# Remodelling a strand-rich interface on an MBL-fold hydrolase: a residue-by-residue study

The residue that stands out at this site is an aspartate. It sits in a loop, and the binder residues that come near it also lie close to histidines. The target is an MBL-fold metallo-hydrolase from Eubacteriales, and the binder is a 65-residue miniprotein. Every structure and every binding effect described here is computed; none has been measured.

Target sequence: MTYNLGDEILLKTAHNNHPGECLSYRIEHAGRSCCYVTDTEHYSVIDHHLSKFIKGSDIVIYDANFTDEEYNGYSGFDPKTGWGHSTWQEGIKLVQEAGAKKLVLFHHATHRTDAELDQIEIKAQAKYPDCIAAKEGMVLYI

Starting binder sequence: QNIFIYDEREGNAIRFSSETREIEFLSDELFEAAFEEAKKSGFKILPVDESEEEFERVVEEFLRN

The predicted pose of the binder on its target:
Amino acid sequence: MTYNLGDEILLKTAHNNHPGECLSYRIEHAGRSCCYVTDTEHYSVIDHHLSKFIKGSDIVIYDANFTDEEYNGYSGFDPKTGWGHSTWQEGIKLVQEAGAKKLVLFHHATHRTDAELDQIEIKAQAKYPDCIAAKEGMVLYI
Amino acid sequence: QNIFIYDEREGNAIRFSSETREIEFLSDELFEAAFEEAKKSGFKILPVDESEEEFERVVEEFLRN
């Protein structure tokens, strides 16, 4: 759905791949765009509907609650399939397919420390340089 | 105008301002205070975890005002 909020703002919505009903949002303002994509789970395939929704976006804020290791239950973790969240590795695949620009990892697991986020950010930037891990109080501009 | 998009279950939100073009990330300790400020200040408040039917009612109300 697309809604005109005035002030050159368009708001777009899409359903997430989540156990309950959840929405992703796309804000378009003055030729720039930001997508808020949380409470989504990738399972084992790229979500082509979500890829289409975020296509060409300047900023994609993505549900990187888990790492692939946690999600798939590697290295002694319990698997997280069915929990309704995704990984930073999957976020990279998605923005690359969609031709989006900046990937912002958000929705971090409650146990995730700032030091762990710094390490995740470094690993993510090695694969997709235009990637950052959001922290409480961070501000970006579009 | 300000748009506040939130997930109450996870305590996470963003605030977008069309005036400054800022996107502010709000979680953990900042979330509750930011949510209350958004309600008090009359921001356009958008949930992540509501039905599309309820969301449509929320947006229609904003468009009337």

The aspartate is D39 of the target. Around it lie the target histidines H85 and H107 and a broad greasy surface that includes L5, I9, L23, Y25, Y36 and F106. In the starting design, binder strand 3 pairs backbone to backbone with the target strand from G137 to I142, while F25 reaches into a cluster containing I61, V104 and F106. Binder F55, on helix 2, rests among Y3, T13, L23 and Y25. Binder R9 forms a salt bridge with D39, though binder D7 and E10 bring negative charge close to the same residue. This design is the first baseline.

1. Carrying A13G + E24V + F25I, the modelled complex appears about as stable as the baseline, which is kept. All three positions lie on strands. F25 touches six target residues; I25 keeps only F106, A134 and M138, along with the backbone pairing to G137 and M138. V24 trades V139 for G137, and residue 13 grazes Y36 and F106 either way. Isoleucine is still greasy, which may soften the loss of the ring.

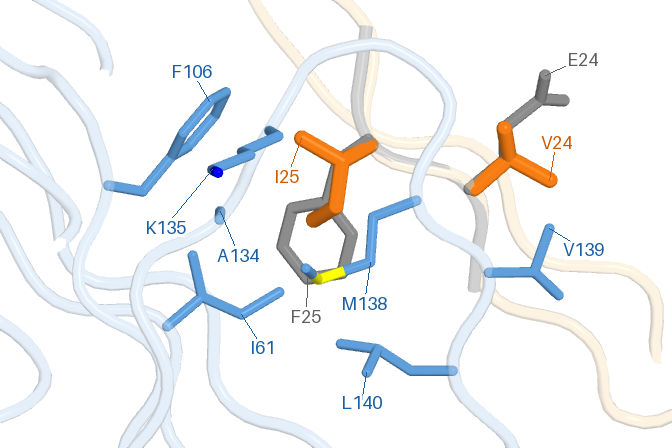
Close-up of F25I and E24V, with the old side chains gray, the new ones orange and target residues including I61, F106, M138 and L140 in blue. These views use one predicted model apiece and draw its polar contacts as dashes; the discussion ignores those that don't recur across predictions.

2. The I23K + E24S + F55Y mutant is dropped: it is predicted to bind the target far worse. In the baseline, I23 on strand 3 lies against C34 and I142, E24 against V139, and F55 in its pocket on helix 2. The mutant's predicted complex is too uncertain to show new contacts. A charged lysine in greasy surroundings is a likely contributor, but the three substitutions are not separated.

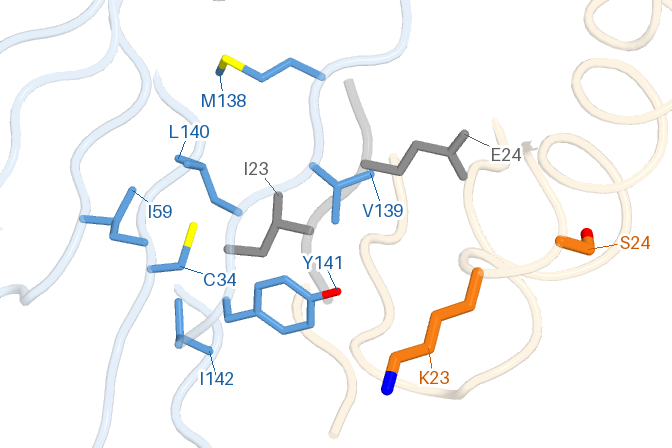
Close-up of I23K and E24S, laid onto the earlier design's pose, near C34, V139, L140 and I142 of the target.

3. S18T + E52P + L63I makes predicted binding essentially no different, and the baseline stays. T18, in a loop, touches I9 and H29 just as serine does. On helix 2, P52 gives up the hydrogen bond to H15 and the backbone one to E21, retaining only contact with E21, while I63 loses L5. Binder E56 gains a hydrogen bond to Y3, which may offset part of the loss.

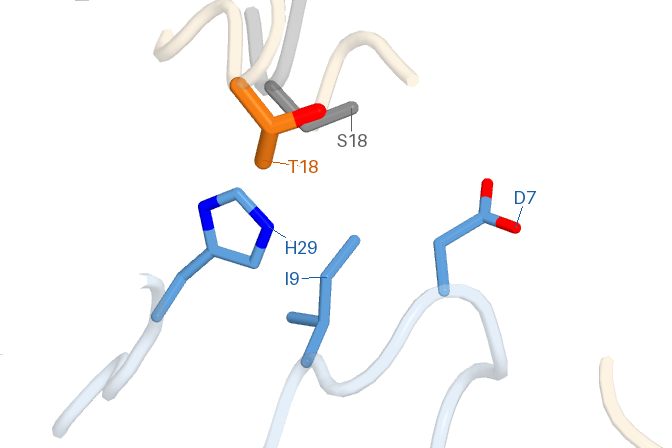
Close-up of S18T beside target residues D7, I9 and H29.

4. With I5S + R21N + L30K, the predicted affinity of the binder for the target stays about where it was, so none is carried forward. S5, on strand 1, loses Y36 but hydrogen-bonds to Y25. N21, on strand 3, keeps the backbone pairing with I142 and the hydrogen bond to H29. K30, at the start of helix 1, still touches E136 but loses its backbone hydrogen bond there. The new polar contact at Y25 may compensate for the smaller side chain at position 5.

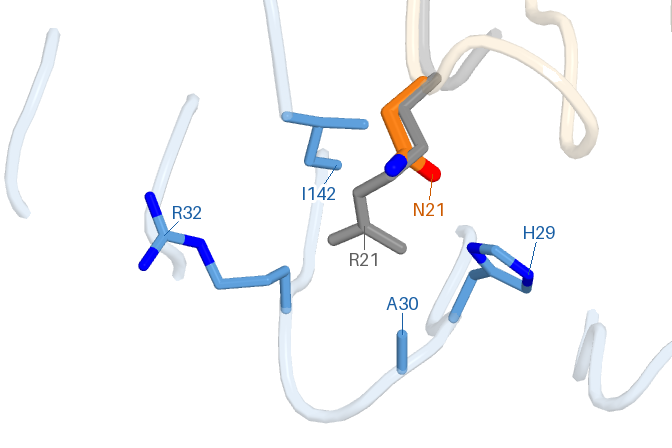
Close-up of R21N beside target residues H29, A30, R32 and I142.

5. With Q1M + D49R + E52L introduced, the predicted affinity of the binder for the target rises, and all three substitutions enter the baseline. In the first loop, Q1 hydrogen-bonds to D7 and the backbone of L5; M1 instead lies against L5, G6, D7 and I9. D49, in the loop before helix 2, only brushes E21 and C22, whereas R49 forms a salt bridge with D39. L52 keeps contact with H15 and the backbone hydrogen bond to E21, without glutamate's charge. Replacing a negative charge with a positive one near D39 plausibly helps, but the gain cannot be assigned to one substitution.

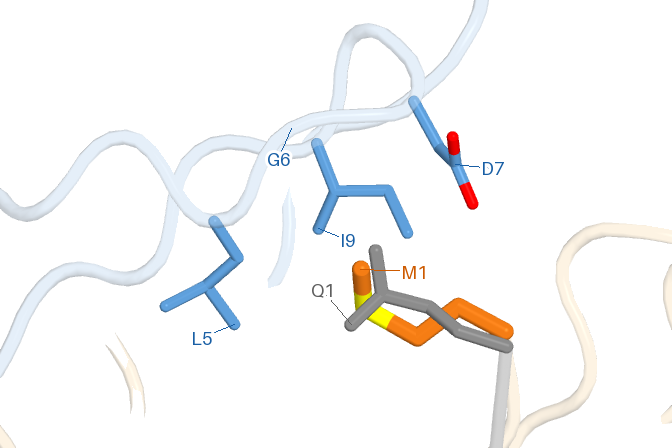
Close-up of Q1M beside target residues L5, G6, D7 and I9.

6. Carrying E29R, the modelled complex appears about as stable as the baseline, which does not change. E29 sits in the loop before helix 1, where its backbone hydrogen-bonds to E136 while its like charge lies nearby. R29 exchanges that backbone bond for a salt bridge with E136. The gain and the loss may roughly cancel.

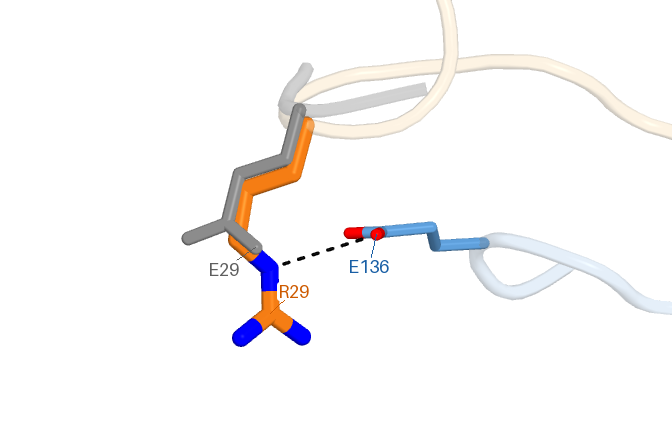
Close-up of E29R beside target residue E136.

7. The E29K mutant brings no clear gain or loss in predicted binding, and E29 is retained. Here the backbone hydrogen bond to E136 survives and the like-charge contact disappears, yet K29 shows no salt bridge. Removing the repulsion alone seems to matter little at this loop position.

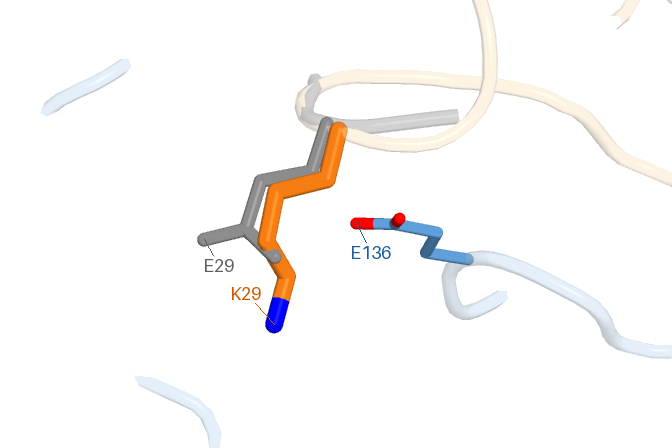
Close-up of E29K beside target residue E136.

8. A13V + E24R + E50D makes predicted binding much weaker, and the set is discarded. V13, on strand 2, has no steady contact with the target, while R24 still rests on V139 as glutamate does. D50, in the loop before helix 2, only grazes E21 and C22. Elsewhere, E29 and L30 lose their backbone hydrogen bonds to E136, which may be part of the cost; the contacts do not show which substitution is responsible.

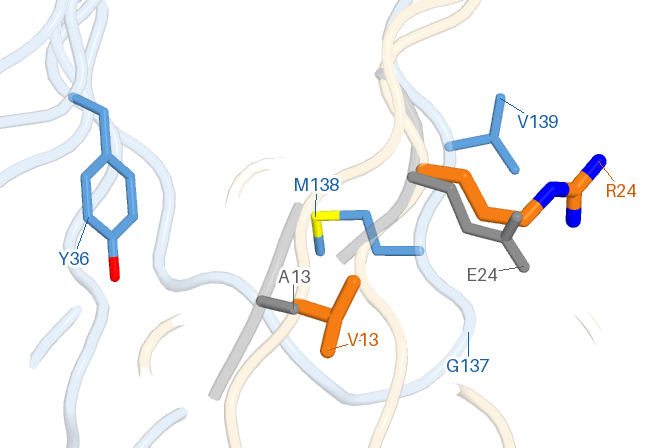
Close-up of E24R and A13V near target residues Y36, G137, M138 and V139.

9. With M1E + R9N + S51L, the predicted affinity of the binder for the target falls sharply, and the baseline stands. M1 lies against L5, G6, D7 and I9, R9 forms a salt bridge with D39, and S51 barely meets E21. The mutant's pose is too unsure to interpret. Even so, M1E puts negative charge near D7 and R9N removes positive charge near D39, both plausible penalties that remain unseparated.

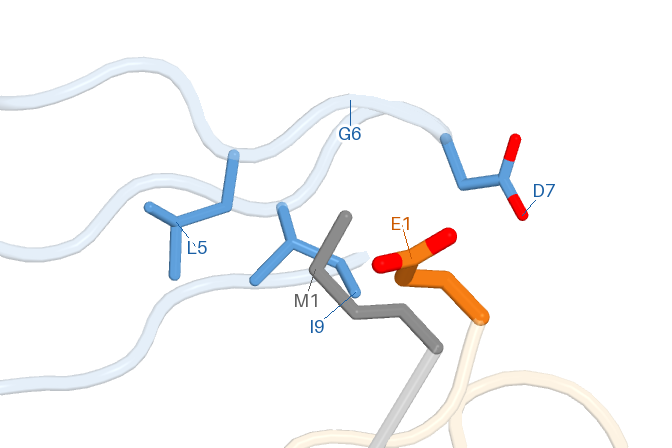
Close-up of M1E beside target residues L5, G6, D7 and I9.

10. With E50D introduced, the predicted affinity of the binder for the target falls, and E50 is kept. The charge is unchanged but the side chain is shorter: D50 still grazes E21 and no longer reaches L23. That lost reach may explain the drop. This substitution also belongs to the much weaker A13V + E24R + E50D set, so it could account for some of that result, though probably not all.

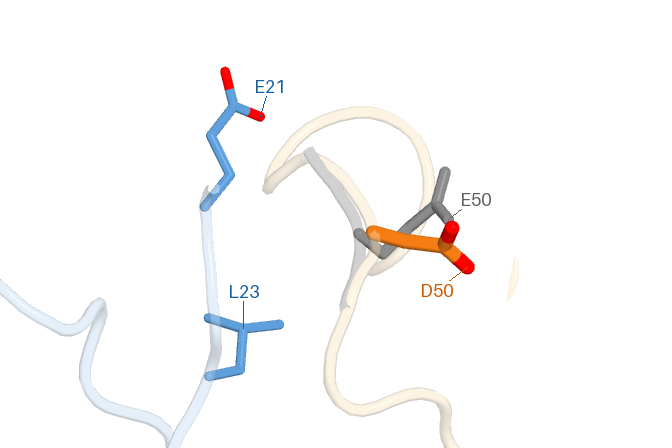
Close-up of E50D beside target residues E21 and L23.

11. Carrying D28Y, the modelled complex appears about as stable as the baseline, so D28 remains. D28, in the loop after strand 3, places like charge near E136. Y28 turns to other partners, hydrogen-bonding to the backbone of H108 and resting on T110. Meanwhile R9 loses its salt bridge with D39, which may offset the new contacts.

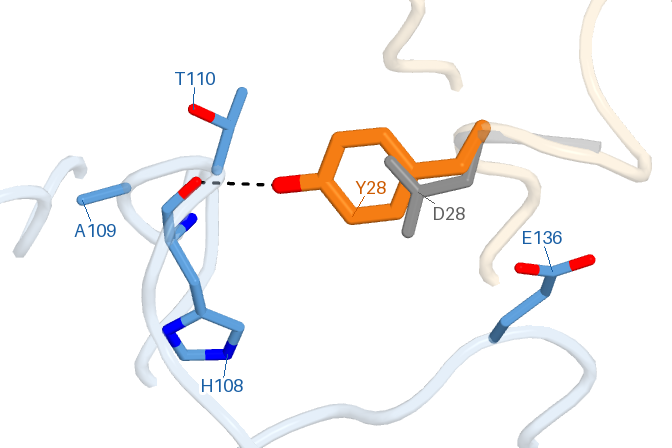
Close-up of D28Y beside target residues H108, A109, T110 and E136.

12. The E29D mutant is neither clearly better nor clearly worse in predicted binding, and the baseline is unchanged. D29 keeps both the backbone hydrogen bond to E136 and the unfavorable nearness of like charges. Shortening the acid therefore changes little at the interface, in keeping with the result.

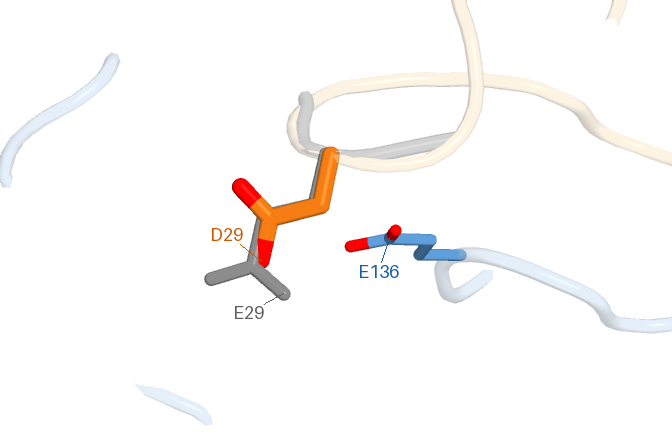
Close-up of E29D beside target residue E136.

13. E22Y + E50Y + S51N makes predicted binding weaker, and none of the three is adopted. Y22, on strand 3, still lies against V139 and Y141 but loses glutamate's hydrogen bond to Y141. Y50 pairs backbone to backbone with E21 and touches L23, while N51 only grazes E21, as serine does. The missing hydrogen bond at Y141 is a possible cause, but the substitutions are not isolated.

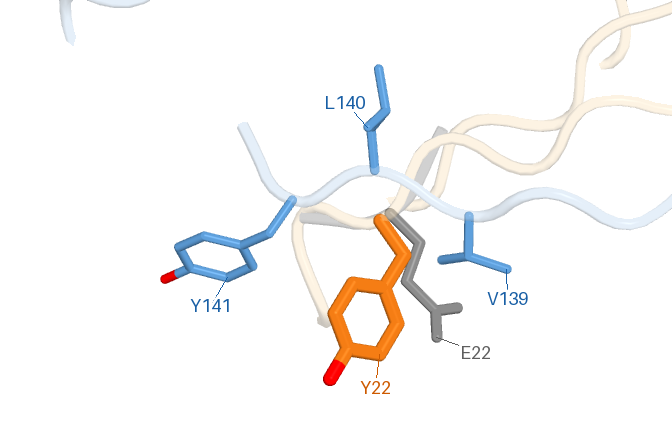
Close-up of E22Y beside target residues V139, L140 and Y141.

14. With R21W, the predicted affinity of the binder for the target falls, and R21 stays. In the current baseline, R21 lies near the like-charged R32, touches I142 and pairs with its backbone. W21 spreads over H29, R32, S33, C34 and I142, but the backbone pairing is gone. More side-chain contact apparently does not repay that loss.

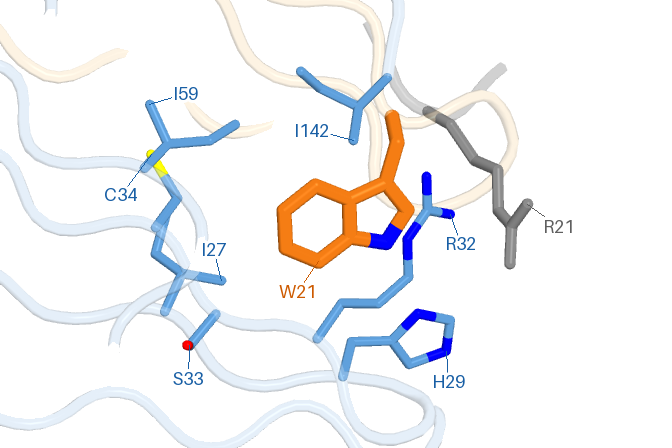
Close-up of R21W among target residues H29, R32, S33, C34 and I142.

15. With R21M introduced, the predicted affinity of the binder for the target holds about steady, and the baseline remains. M21 touches H29 and R32 and, unlike tryptophan, keeps the backbone pairing with I142. An uncharged side chain thus seems tolerable on this strand while the pairing survives, which also fits the earlier mutant containing R21N.

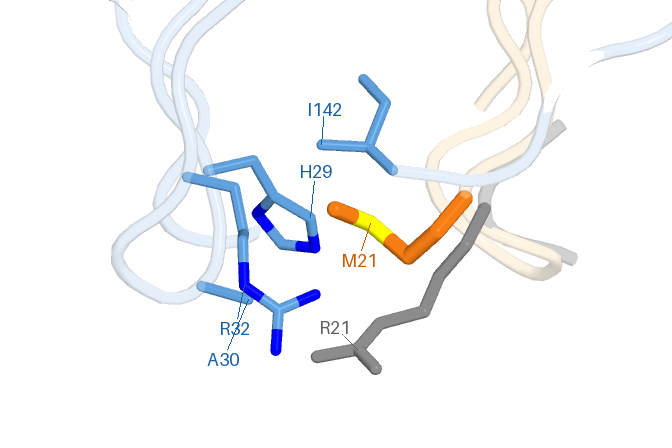
Close-up of R21M beside target residues H29, A30, R32 and I142.

16. Carrying N12K, the modelled complex appears about as stable as the baseline, and N12 is kept. K12, on strand 2, still rests on F106 and H107. R9 loses its salt bridge with D39 and R49 its packing there, yet the prediction hardly moves. The preserved contacts at F106 and H107 may be why.

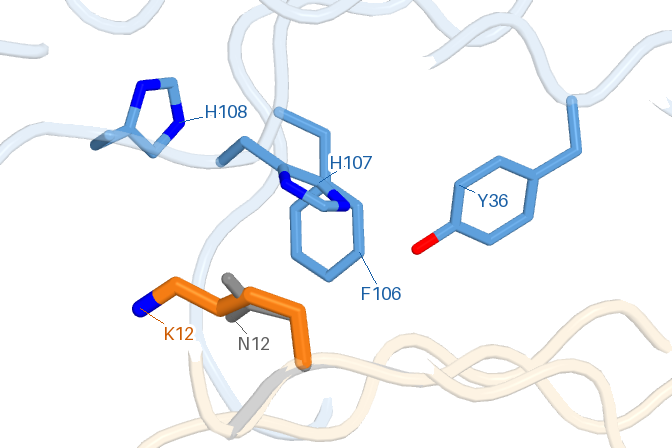
Close-up of N12K near target residues Y36, F106, H107 and H108.

17. The I5V mutant is dropped, being predicted to bind the target far worse. I5, on strand 1, touches both Y25 and Y36; the smaller V5 keeps Y25 alone. That loss may contribute, but the I5S mutant also gives up Y36 without a clear penalty, although it gains a hydrogen bond to Y25 and carries two other substitutions. The contacts do not fully explain so large a drop.

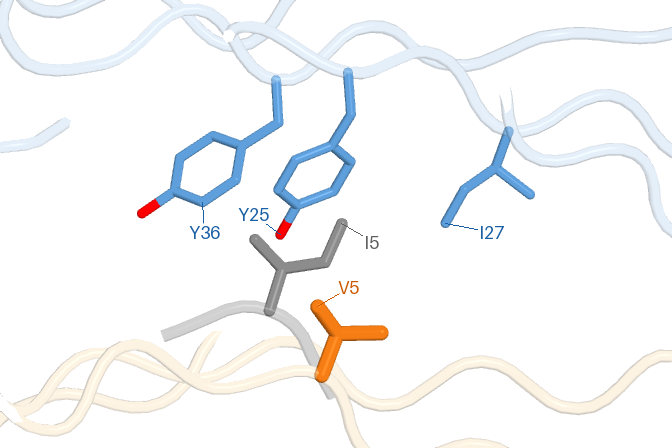
Close-up of I5V beside target residues Y25, I27 and Y36.

18. P47S makes predicted binding stronger, and S47 joins the baseline. Residue 47 sits on strand 4, and its backbone hydrogen bond to Y25 is the same with either side chain. Elsewhere, M1 gains a backbone hydrogen bond to D7, F16 reaches I9 and V48 reaches Y25. I3 loses L5, R9 loses D39, and R49 loses some packing on D39. The same three losses accompany I5V, so they do not by themselves predict an outcome. The added contacts may help, but how serine brings them about is unclear.

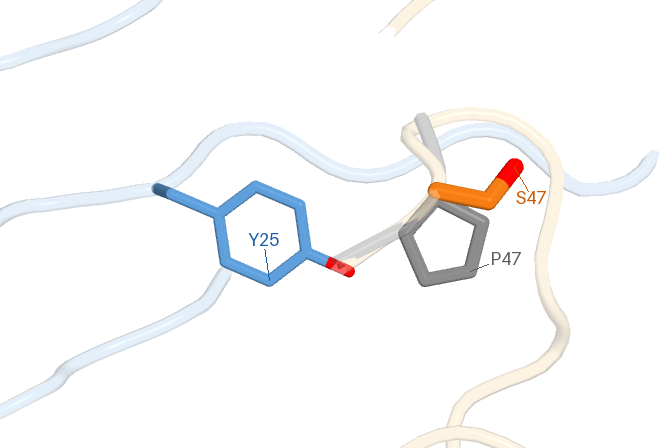
Close-up of P47S beside target residue Y25.

The overall best design therefore carries Q1M + D49R + E52L + P47S relative to the start, and its modelled interface is confident.

Best binder sequence: MNIFIYDEREGNAIRFSSETREIEFLSDELFEAAFEEAKKSGFKILSVRESLEEFERVVEEFLRN

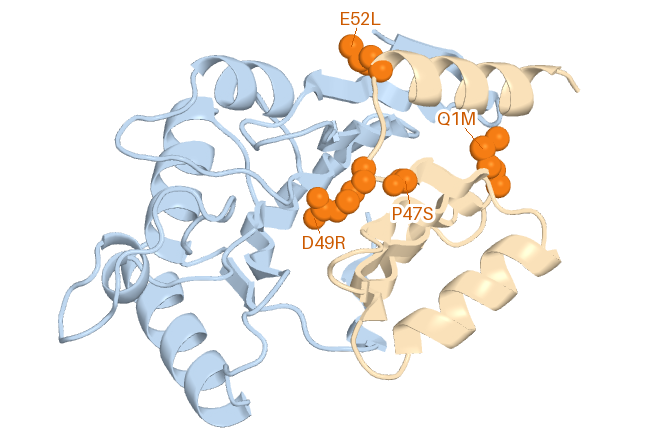
The whole final complex, with the target pale blue, the binder pale orange and the side chains that differ from the start shown as orange spheres.

What this target wants, as far as the predictions show, is a paired strand supported by greasy side chains. Binder strand 3 supplies the pairing. At position 21, asparagine and methionine keep the bond to I142 and hold level, while tryptophan loses it and is predicted to bind less well. Position 23 seems to call for a greasy residue near C34 and I142, though lysine was tried there only in company. F25 fills its cluster well, but isoleucine appears tolerable in a combined mutant.

Position 5 favors isoleucine against Y25 and Y36. Valine is strongly disfavored, and serine's neutral result, obtained alongside other changes, leaves the reason open. F55 suits the pocket formed by Y3, L11, T13, L23 and Y25, but its own contribution is not isolated. At position 1, methionine suits L5 and I9, and glutamate is a poor prospect, again with the doubt that comes from combined substitutions.

Near D39, the predictions favor positive charge, with R49 supplying the salt bridge in the best design. R9's bridge looks less essential, since it disappears in several neutral mutants and in the best design itself. At position 50, glutamate is preferred to aspartate, and serine is preferred to proline at 47. Position 29 is permissive: acidic and basic residues perform alike beside E136.

The changes to avoid are those that break strand pairing for the sake of a larger side chain, shorten residues that reach L23 or Y36, or place charge in greasy surroundings. A longer list of contacts is not, on its own, a reliable sign of stronger predicted binding.